Helix edits on a minibinder against prefoldin subunit 2, step by step

The target is prefoldin subunit 2 from Pristionchus (the sequence may be one domain of it), and the binder is a 64-residue minibinder.

Target sequence: MTDTKAADDQKAIVEHFQKLRDEQASVVSEISRVEEEIREFDRVLKLLNELDGDRTCHHLVSDSLVEMKVKEIVPFLTNNHNMLSQLKDSLNENLVVKGKELNAHKEKHNIRFITEKEAMAMRQQQLDVQGKK

Starting binder: SGYIAVIVLLLARILAYGLSPEQKEILDEMIDELETKDLSEEEMVELMKEYAEKMREVKKKNNQ

Co-folded model of the target and the binder:
Amino acid sequence: MTDTKAADDQKAIVEHFQKLRDEQASVVSEISRVEEEIREFDRVLKLLNELDGDRTCHHLVSDSLVEMKVKEIVPFLTNNHNMLSQLKDSLNENLVVKGKELNAHKEKHNIRFITEKEAMAMRQQQLDVQGKK
Amino acid sequence: SGYIAVIVLLLARILAYGLSPEQKEILDEMIDELETKDLSEEEMVELMKEYAEKMREVKKKNNQ
């Protein structure tokens, strides 16, 4: 009873560790996506800042064509850029938290990857103790 | 000029958030046309009006 439960517990511990690693990778991917969007906003804002603020610019927002002066577009994009920067900061904080969780889980359970031979030896030892086939 | 065309293209890409996949295809067609044609600012406005109407038709159809 306990030997079978110990093997199942070890599997669950390793699976949880792998889940945490997958979540960490997902956060890293999200950070990269947000950084790309921030670069796009930086590029557009740089170009707009070289134009006369009173110049009219048309742009498509979803299914509506909007006419705005450059001086009106800049604050709108700056606000979106700031929101993306705040999202990036939150994702970086989440990444730190995930790293700490992963390290804590690894240390708590003394996780090491075992070889197939070690796993087979441990399973055979459990079978011998139980006396079952 | 070309400067305005670059701004229009970048705005179209960064303001595509929230579009349906079908609407993104329409946006991509508009962007391709803007990139390959040497349009005046007035011509770009007319093209964008045409594509905005296409996007409205898709939205209306999907809301039925």
């Amino acid at each position: 009873m306990t030997d079978t439960k110990a093997a199942d517990d070890q599997k669950a511990i390793v699976e949880h560790f792998q889940k945490l690693r997958d979540e960490q990778a997902s956060v890293v991917s999200e950070i990269s996506r947000v950084e790309e969007e921030i670069r796009e906003f930086d590029r557009v804002l740089k170009l707009l800042n070289e134009l006369d603020g009173d110049r009219t610019c048309h742009h498509l927002v979803s299914d509506s064509l909007v006419e705005m002066k450059v001086k009106e577009i800049v604050p709108f994009l700056t606000n979106n850029h700031n929101m993306l920067s705040q999202l990036k900061d939150s994702l970086n904080e989440n990444l730190v938290v995930k790293g700490k969780e992963l390290n804590a889980h690894k240390e708590k359970h003394n996780i090491r990857f075992i070889t197939e031979k070690e796993a087979m030896a441990m399973r055979q030892q459990q079978l011998d103790v139980q006396g079952k086939k | 000029s070309g400067y305005i065309a670059v701004i229009v293209l970048l705005l179209a890409r960064i303001l595509a958030y929230g579009l349906s996949p079908e609407q993104k295809e329409i946006l991509d067609e508009m962007i391709d046309e803007l990139e390959t044609k040497d349009l005046s600012e007035e011509e770009m406005v007319e093209l964008m009006k045409e594509y905005a109407e296409k996007m409205r038709e898709v939205k209306k159809k999907n809301n039925q």

Everything below, structures and outcomes alike, was computed by a model that judges predicted interfaces; nothing was measured.

1. Leu11Lys/Leu27Lys, one edit in helix 1 and one in helix 2 of the binder. This variant was predicted to engage the target less strongly than the starting design, which was the incumbent here. Both edits replaced a greasy side chain with a long, positively charged one. The model had not settled on a trustworthy placement for either binder, so no contacts can be compared. Burying charge is generally costly, which may have counted against the pair, but the two edits can't be separated. The starting design stayed the incumbent.

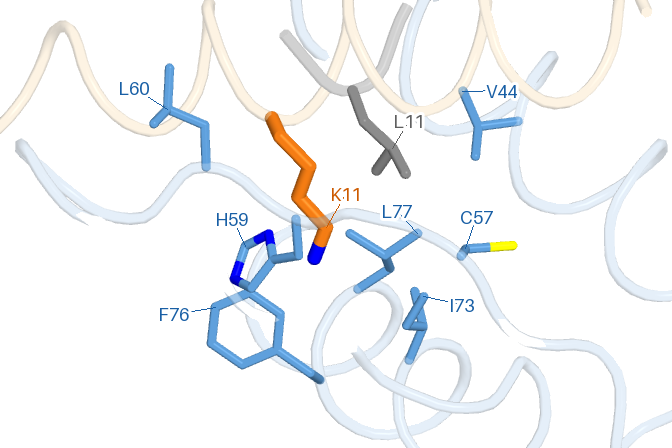
Leu11Lys in close-up, with the old side chain in gray, the new one in orange and target residues Val44, Cys57, His59, Leu60, Ile73, Phe76 and Leu77 in blue. The close-ups each come from a single predicted structure, whose polar contacts are dashed; the text counts only contacts that most of the models share.

2. Ile14Tyr/Glu41Asp, in helix 1 and helix 3. Introduced into this binder, the pair was predicted to impair binding to the target. Position 14 went from a branched aliphatic side chain to a larger aromatic one with a hydroxyl, while position 41 kept its negative charge on a shorter side chain. The docked arrangement was still unreliable on both sides of the comparison, so the contacts offer no explanation, and neither edit can be singled out. The starting design was kept.

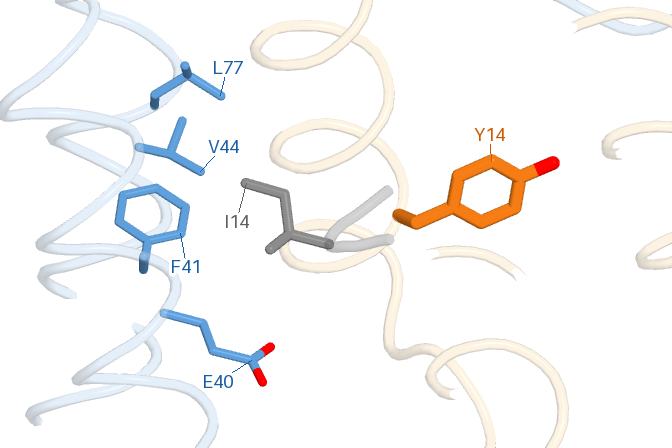
Ile14Tyr in close-up, shown with target residues Glu40, Phe41, Val44 and Leu77.

3. Ala52Met, in helix 3. Next to the incumbent, this variant was predicted to bind the target worse. The edit swapped one of the smallest side chains for a long, flexible, greasy one. Extra hydrophobic surface can help when there is a pocket to fill, but it can also crowd its surroundings. Without a dependable pose, there is no telling which applied here. The edit was dropped.

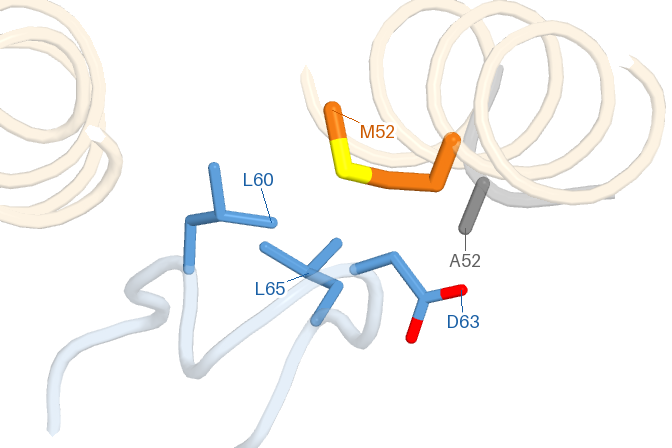
Ala52Met in close-up, shown with target residues Leu60, Asp63 and Leu65.

4. Tyr3Phe, near the start of helix 1. Think of this edit, on its own, as a predicted downgrade to binding. It removed only the ring's hydroxyl, leaving an aromatic side chain of nearly the same size. No hydrogen bond can be said to have been lost, because the model gave no reliable contacts for either version. The result stands without a structural reason, and Tyr3 stayed in the incumbent.

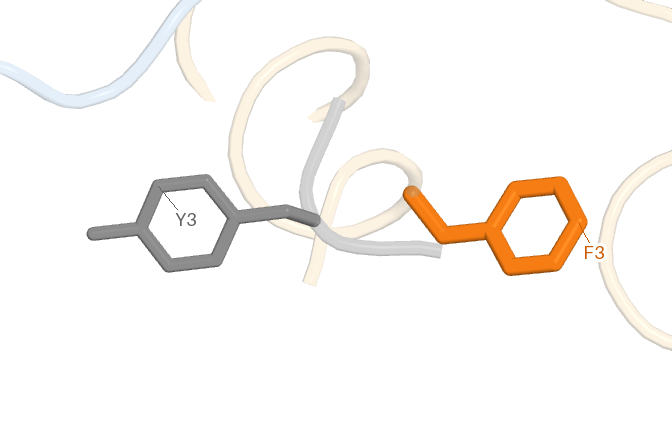
Tyr3Phe in close-up, with the old binder laid onto the new pose and no target residue close enough to be drawn.

5. Met55His, in helix 3. Should the binder carry this edit, its affinity for the target was predicted to fall. A flexible, greasy side chain gave way to a more polar aromatic ring. That could weaken hydrophobic packing, though the position's partners were not yet reliably resolved, so this is only a possibility. Met55 was retained.

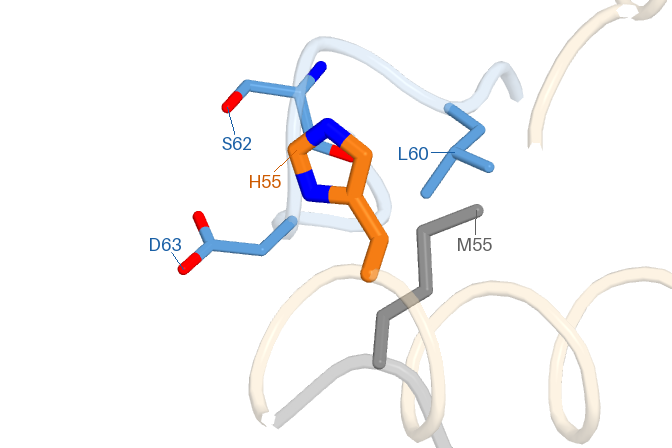
Met55His in close-up, shown with target residues Leu60, Ser62 and Asp63.

6. Arg13Tyr, in helix 1. This variant was predicted to engage the target less strongly than the incumbent did. The edit exchanged a positive charge for a neutral aromatic ring. Losing the charge may have mattered if an acidic partner was nearby, but the uncertain pose can't confirm it. Arg13 stayed, and the starting design was still the incumbent.

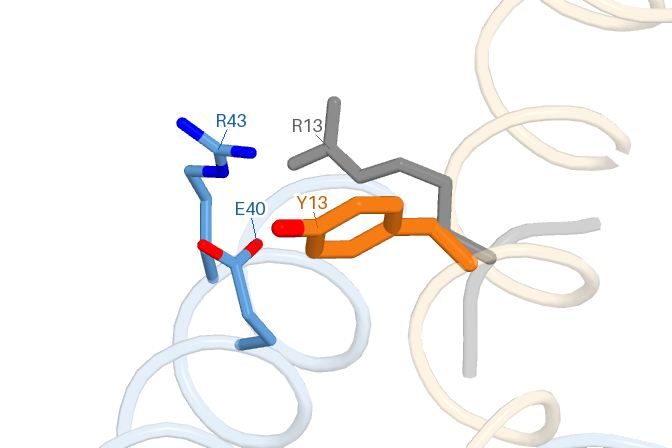
Arg13Tyr in close-up, shown with target residues Glu40 and Arg43.

7. Tyr3Phe/Val8Tyr, both in helix 1. Introduced together, these edits were predicted to improve binding to the target. Contacts could now be read: the binder's Phe3 packed against the target's Leu47, Glu50 and Leu51, while Tyr8 lay against Cys57 and His58 and used its side chain to hydrogen-bond with the backbone of His58. A tyrosine can pack and hydrogen-bond at once, which valine can't, and that probably helped. Since Tyr3Phe alone had been predicted to do worse, Val8Tyr evidently helped once Phe3 was present; it was never tried with Tyr3. The double variant became the incumbent.

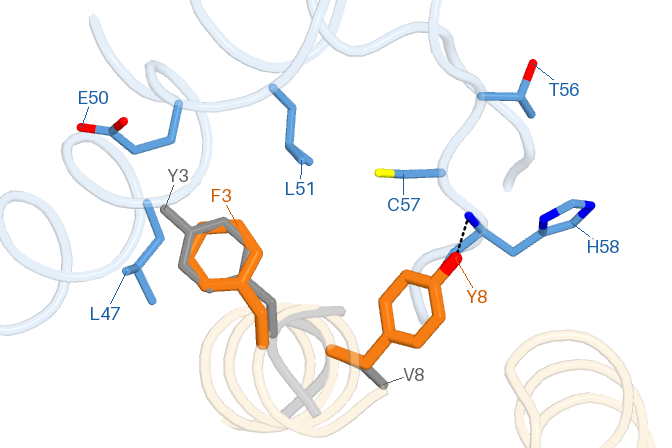
Tyr3Phe/Val8Tyr in close-up, shown with target residues Leu47, Glu50, Leu51, Thr56, Cys57 and His58.

8. Ile4Met, in helix 1. Next to the incumbent, this variant was predicted to bind the target better. Residue 4 touched the target's Leu51 and Arg55 both before and after. Elsewhere, the binder's Tyr8 gained a contact with His59 while Leu15 lost one with the same residue. Methionine's longer, more flexible chain may suit this spot better than branched isoleucine, but the contact lists alone don't prove it. Met4 was carried forward.

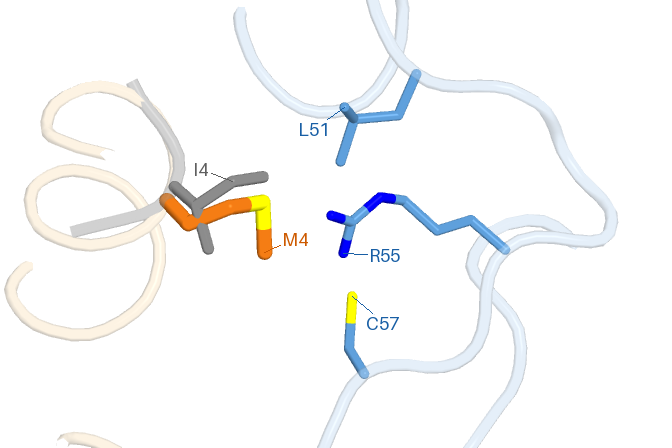
Ile4Met in close-up, shown with target residues Leu51, Arg55 and Cys57.

9. Glu41Ala, in helix 3. Think of this edit as a predicted downgrade to binding. The binder's Glu41 had formed a salt bridge with the target's Arg55; Ala41 made no lasting contact. Tyr8 also lost its packing on His59, and Leu15 gave up Val61 and a backbone-to-backbone hydrogen bond with Ser62, picking up only His59. The simplest inference is that removing the negative charge left Arg55 without its partner. Glu41 was kept.

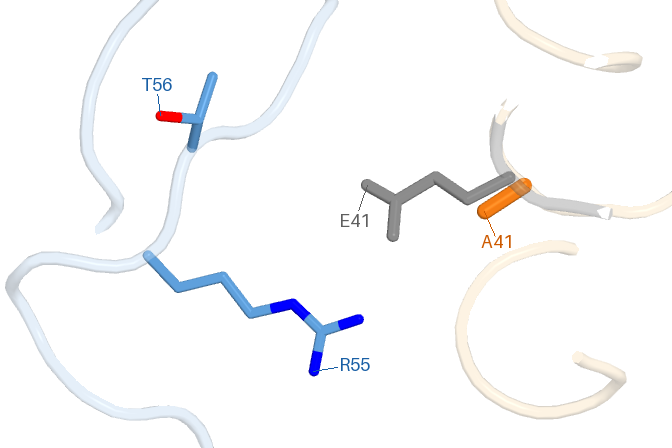
Glu41Ala in close-up, shown with target residues Arg55 and Thr56.

10. Met48Leu, in helix 3. Should the binder carry this edit, its affinity for the target was predicted to fall. Locally nothing was lost: Met48 had packed on the target's Leu65, and Leu48 touched both Leu65 and His58. The losses came elsewhere, at Tyr8 with His59 and at Leu15 with Val61 and the backbone of Ser62. A stiffer, branched side chain may have shifted the fit slightly, but that is a guess. Met48 stayed in the incumbent.

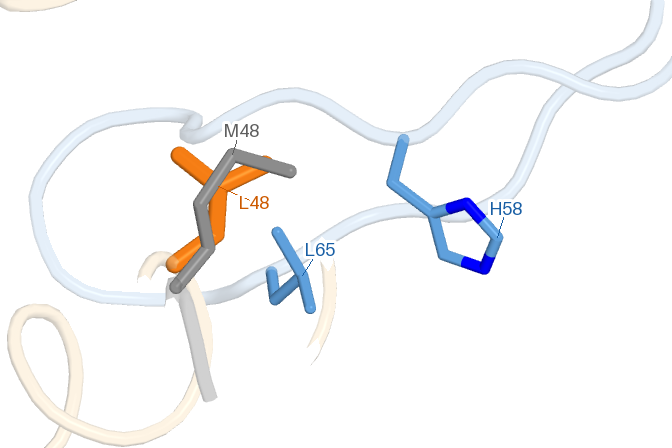
Met48Leu in close-up, shown with target residues His58 and Leu65.

11. Leu15Trp, near the end of helix 1. This variant was predicted to engage the target about as strongly as the incumbent did. Leu15 had packed on the target's Val61, Phe76 and Leu77; Trp15 kept Val61 and Leu77 but not Phe76. The backbone hydrogen bond with Ser62 survived. Nearby, the binder's Ala12 gained Leu60 and Ile14 gained Val44. Both side chains are large and hydrophobic, which probably explains why the swap was tolerated. With no predicted gain, Leu15 was kept.

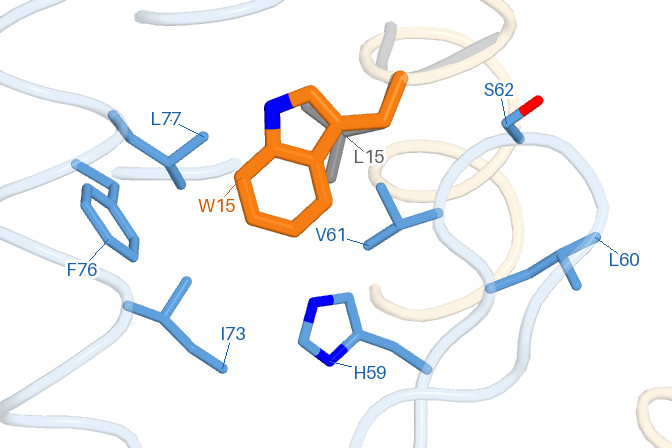
Leu15Trp in close-up, shown with target residues His59, Leu60, Val61, Ser62, Ile73, Phe76 and Leu77.

12. Leu11Gln, in the middle of helix 1. Introduced into this binder, the edit was predicted to impair binding to the target. Leu11 had packed on the target's Val44, His59 and Leu77. Gln11 held on to His59 and added hydrogen bonds to it and to the backbones of His58 and Leu60, but lost Val44 and Leu77. Contacts from Met4 and Ile7 to Leu51, and from Tyr8 to His59, also went, while Leu15 gained Leu60 and Ser62. The likely lesson is that new polar contacts did not repay the lost greasy ones. Leu11 stayed.

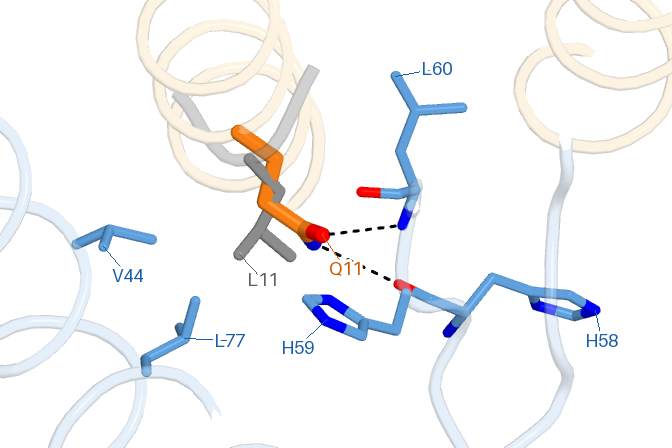
Leu11Gln in close-up, shown with target residues Val44, His58, His59, Leu60 and Leu77.

13. Val6Ile, in helix 1. Next to the incumbent, this variant was predicted to bind the target worse. The edit added a single carbon, and the residue packed on the target's Leu47 either way. What changed lay further along: Tyr8 lost His59, and the backbones of Leu15 and Tyr17 each lost a hydrogen bond with Ser62. The larger side chain may have nudged the helix, though the contacts can't establish that. Val6 was retained.

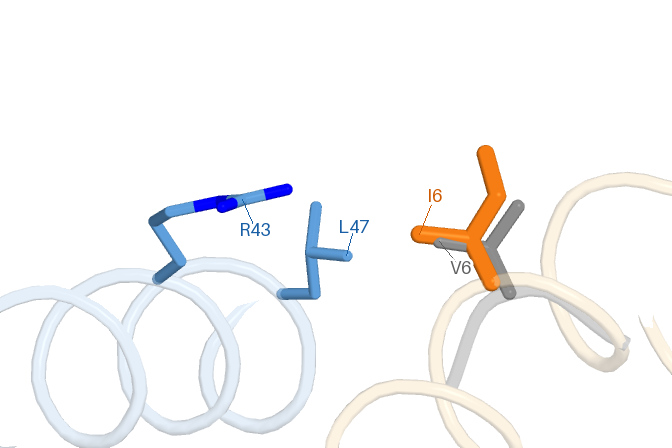
Val6Ile in close-up, shown with target residues Arg43 and Leu47.

14. Ile14Leu, in helix 1. Think of this edit as a predicted upgrade to binding. The two side chains have the same atoms in a different branching pattern, and both packed on the target's Glu40 and Phe41. Elsewhere, the binder's Ala12 gained Leu60 and Lys49 lost Leu65. That is an even trade on paper, so the contacts don't really account for the gain; a better fit of leucine's shape is possible. Leu14 joined the incumbent.

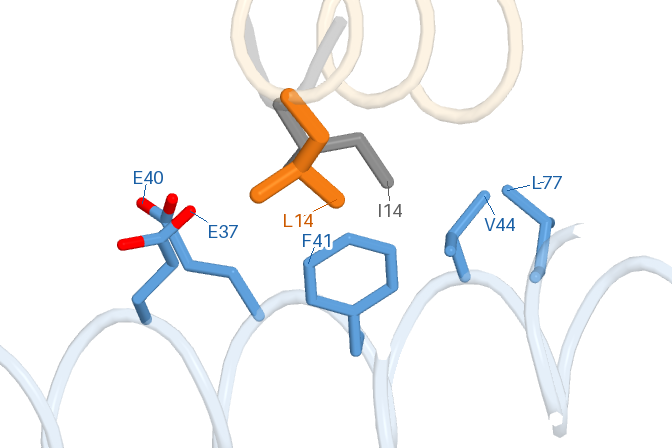
Ile14Leu in close-up, shown with target residues Glu37, Glu40, Phe41, Val44 and Leu77.

15. Val45Thr, in helix 3. Should the binder carry this edit, its affinity for the target was predicted to hold roughly steady. Valine and threonine are close in size and shape, and each packed on the target's His58. The one listed loss was the hydrogen bond from Tyr8's side chain to the backbone of His58, yet the overall prediction barely moved. The similar shape probably explains the tolerance at position 45. Val45 was kept.

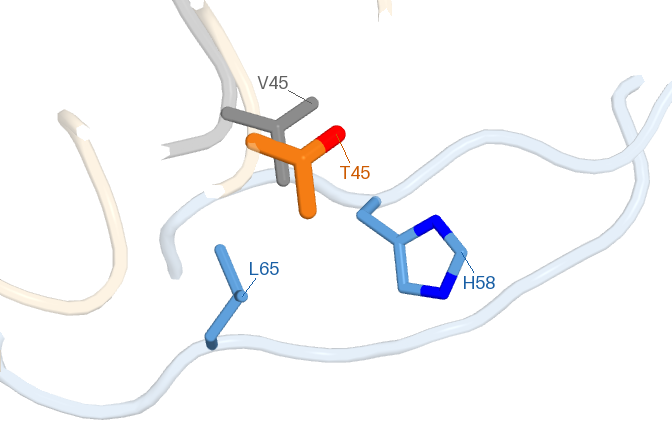
Val45Thr in close-up, shown with target residues His58 and Leu65.

16. Phe3Arg/Tyr8His, both in helix 1. This variant was predicted to engage the target far less strongly than the incumbent did. Arg3 formed a salt bridge with the target's Glu50 and still touched Leu47, but lost Leu51. His8 kept its hydrogen bond to the backbone of His58 and its packing there, but lost His59. Met4, Ala12 and Leu15 lost contacts with Leu51, Leu60 and Val61 respectively, and the binder's Arg13 now sat close to the target's like-charged Arg43. Leu11 and Leu15 picked up Ile73 and His59. Losing aromatic, greasy surface at two positions probably outweighed the new salt bridge, but the two edits can't be told apart. The incumbent was unchanged.

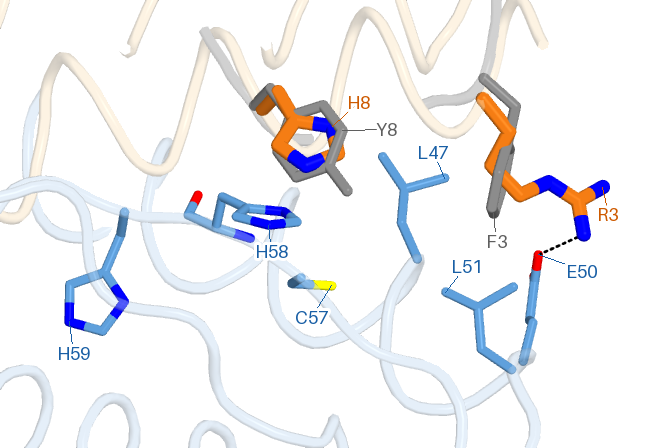
Phe3Arg/Tyr8His in close-up, shown with target residues Leu47, Glu50, Leu51, Cys57, His58 and His59.

The best design overall was therefore the incumbent from step 14, carrying Tyr3Phe/Ile4Met/Val8Tyr/Ile14Leu. It was predicted to bind far better than the starting design, with a confidently modelled interface.

Final binder: SGFMAVIYLLLARLLAYGLSPEQKEILDEMIDELETKDLSEEEMVELMKEYAEKMREVKKKNNQ

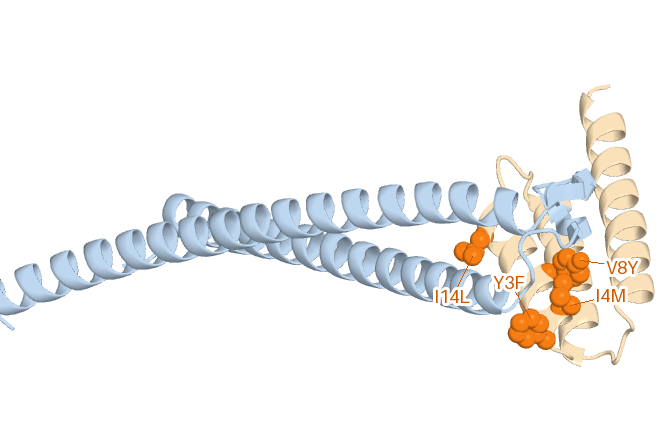
The whole final complex, with the target in pale blue, the binder in pale orange and the side chains that differ from the starting design as orange spheres.

What does this target want from a binder? The predictions favored a mostly greasy first helix lying along the target's Val44, Leu47, Leu51 and Leu77. Leucine at position 11 was preferred to glutamine, and lysine there also fared badly, though alongside a second edit. Position 15 accepted leucine or tryptophan. Small differences in shape mattered too: methionine beat isoleucine at 4, valine beat isoleucine at 6, and leucine beat isoleucine at 14.

At the edge formed by His58 and His59, tyrosine at position 8 was favored alongside phenylalanine at 3. Phe3 did not help by itself, and replacing both residues with arginine and histidine was strongly disfavored, so how much each contributes remains open.

Charge belongs where it has a partner. Glu41 faces the target's Arg55, and removing it was predicted to hurt. Arg13 pairs with the target's Glu40 in the final model, and tyrosine there did worse, although that test came before the pose was clear. In helix 3, methionine was preferred to leucine at 48 and to histidine at 55, alanine was preferred to methionine at 52, and position 45 took valine or threonine equally well.

The main things to avoid, on these predictions, are polar or charged replacements along the greasy face of helix 1, even when they gain a hydrogen bond or salt bridge, and the loss of the negative charge opposite Arg55. Extra bulk isn't a safe default either: it was tolerated at 15 but not at 6 or 52.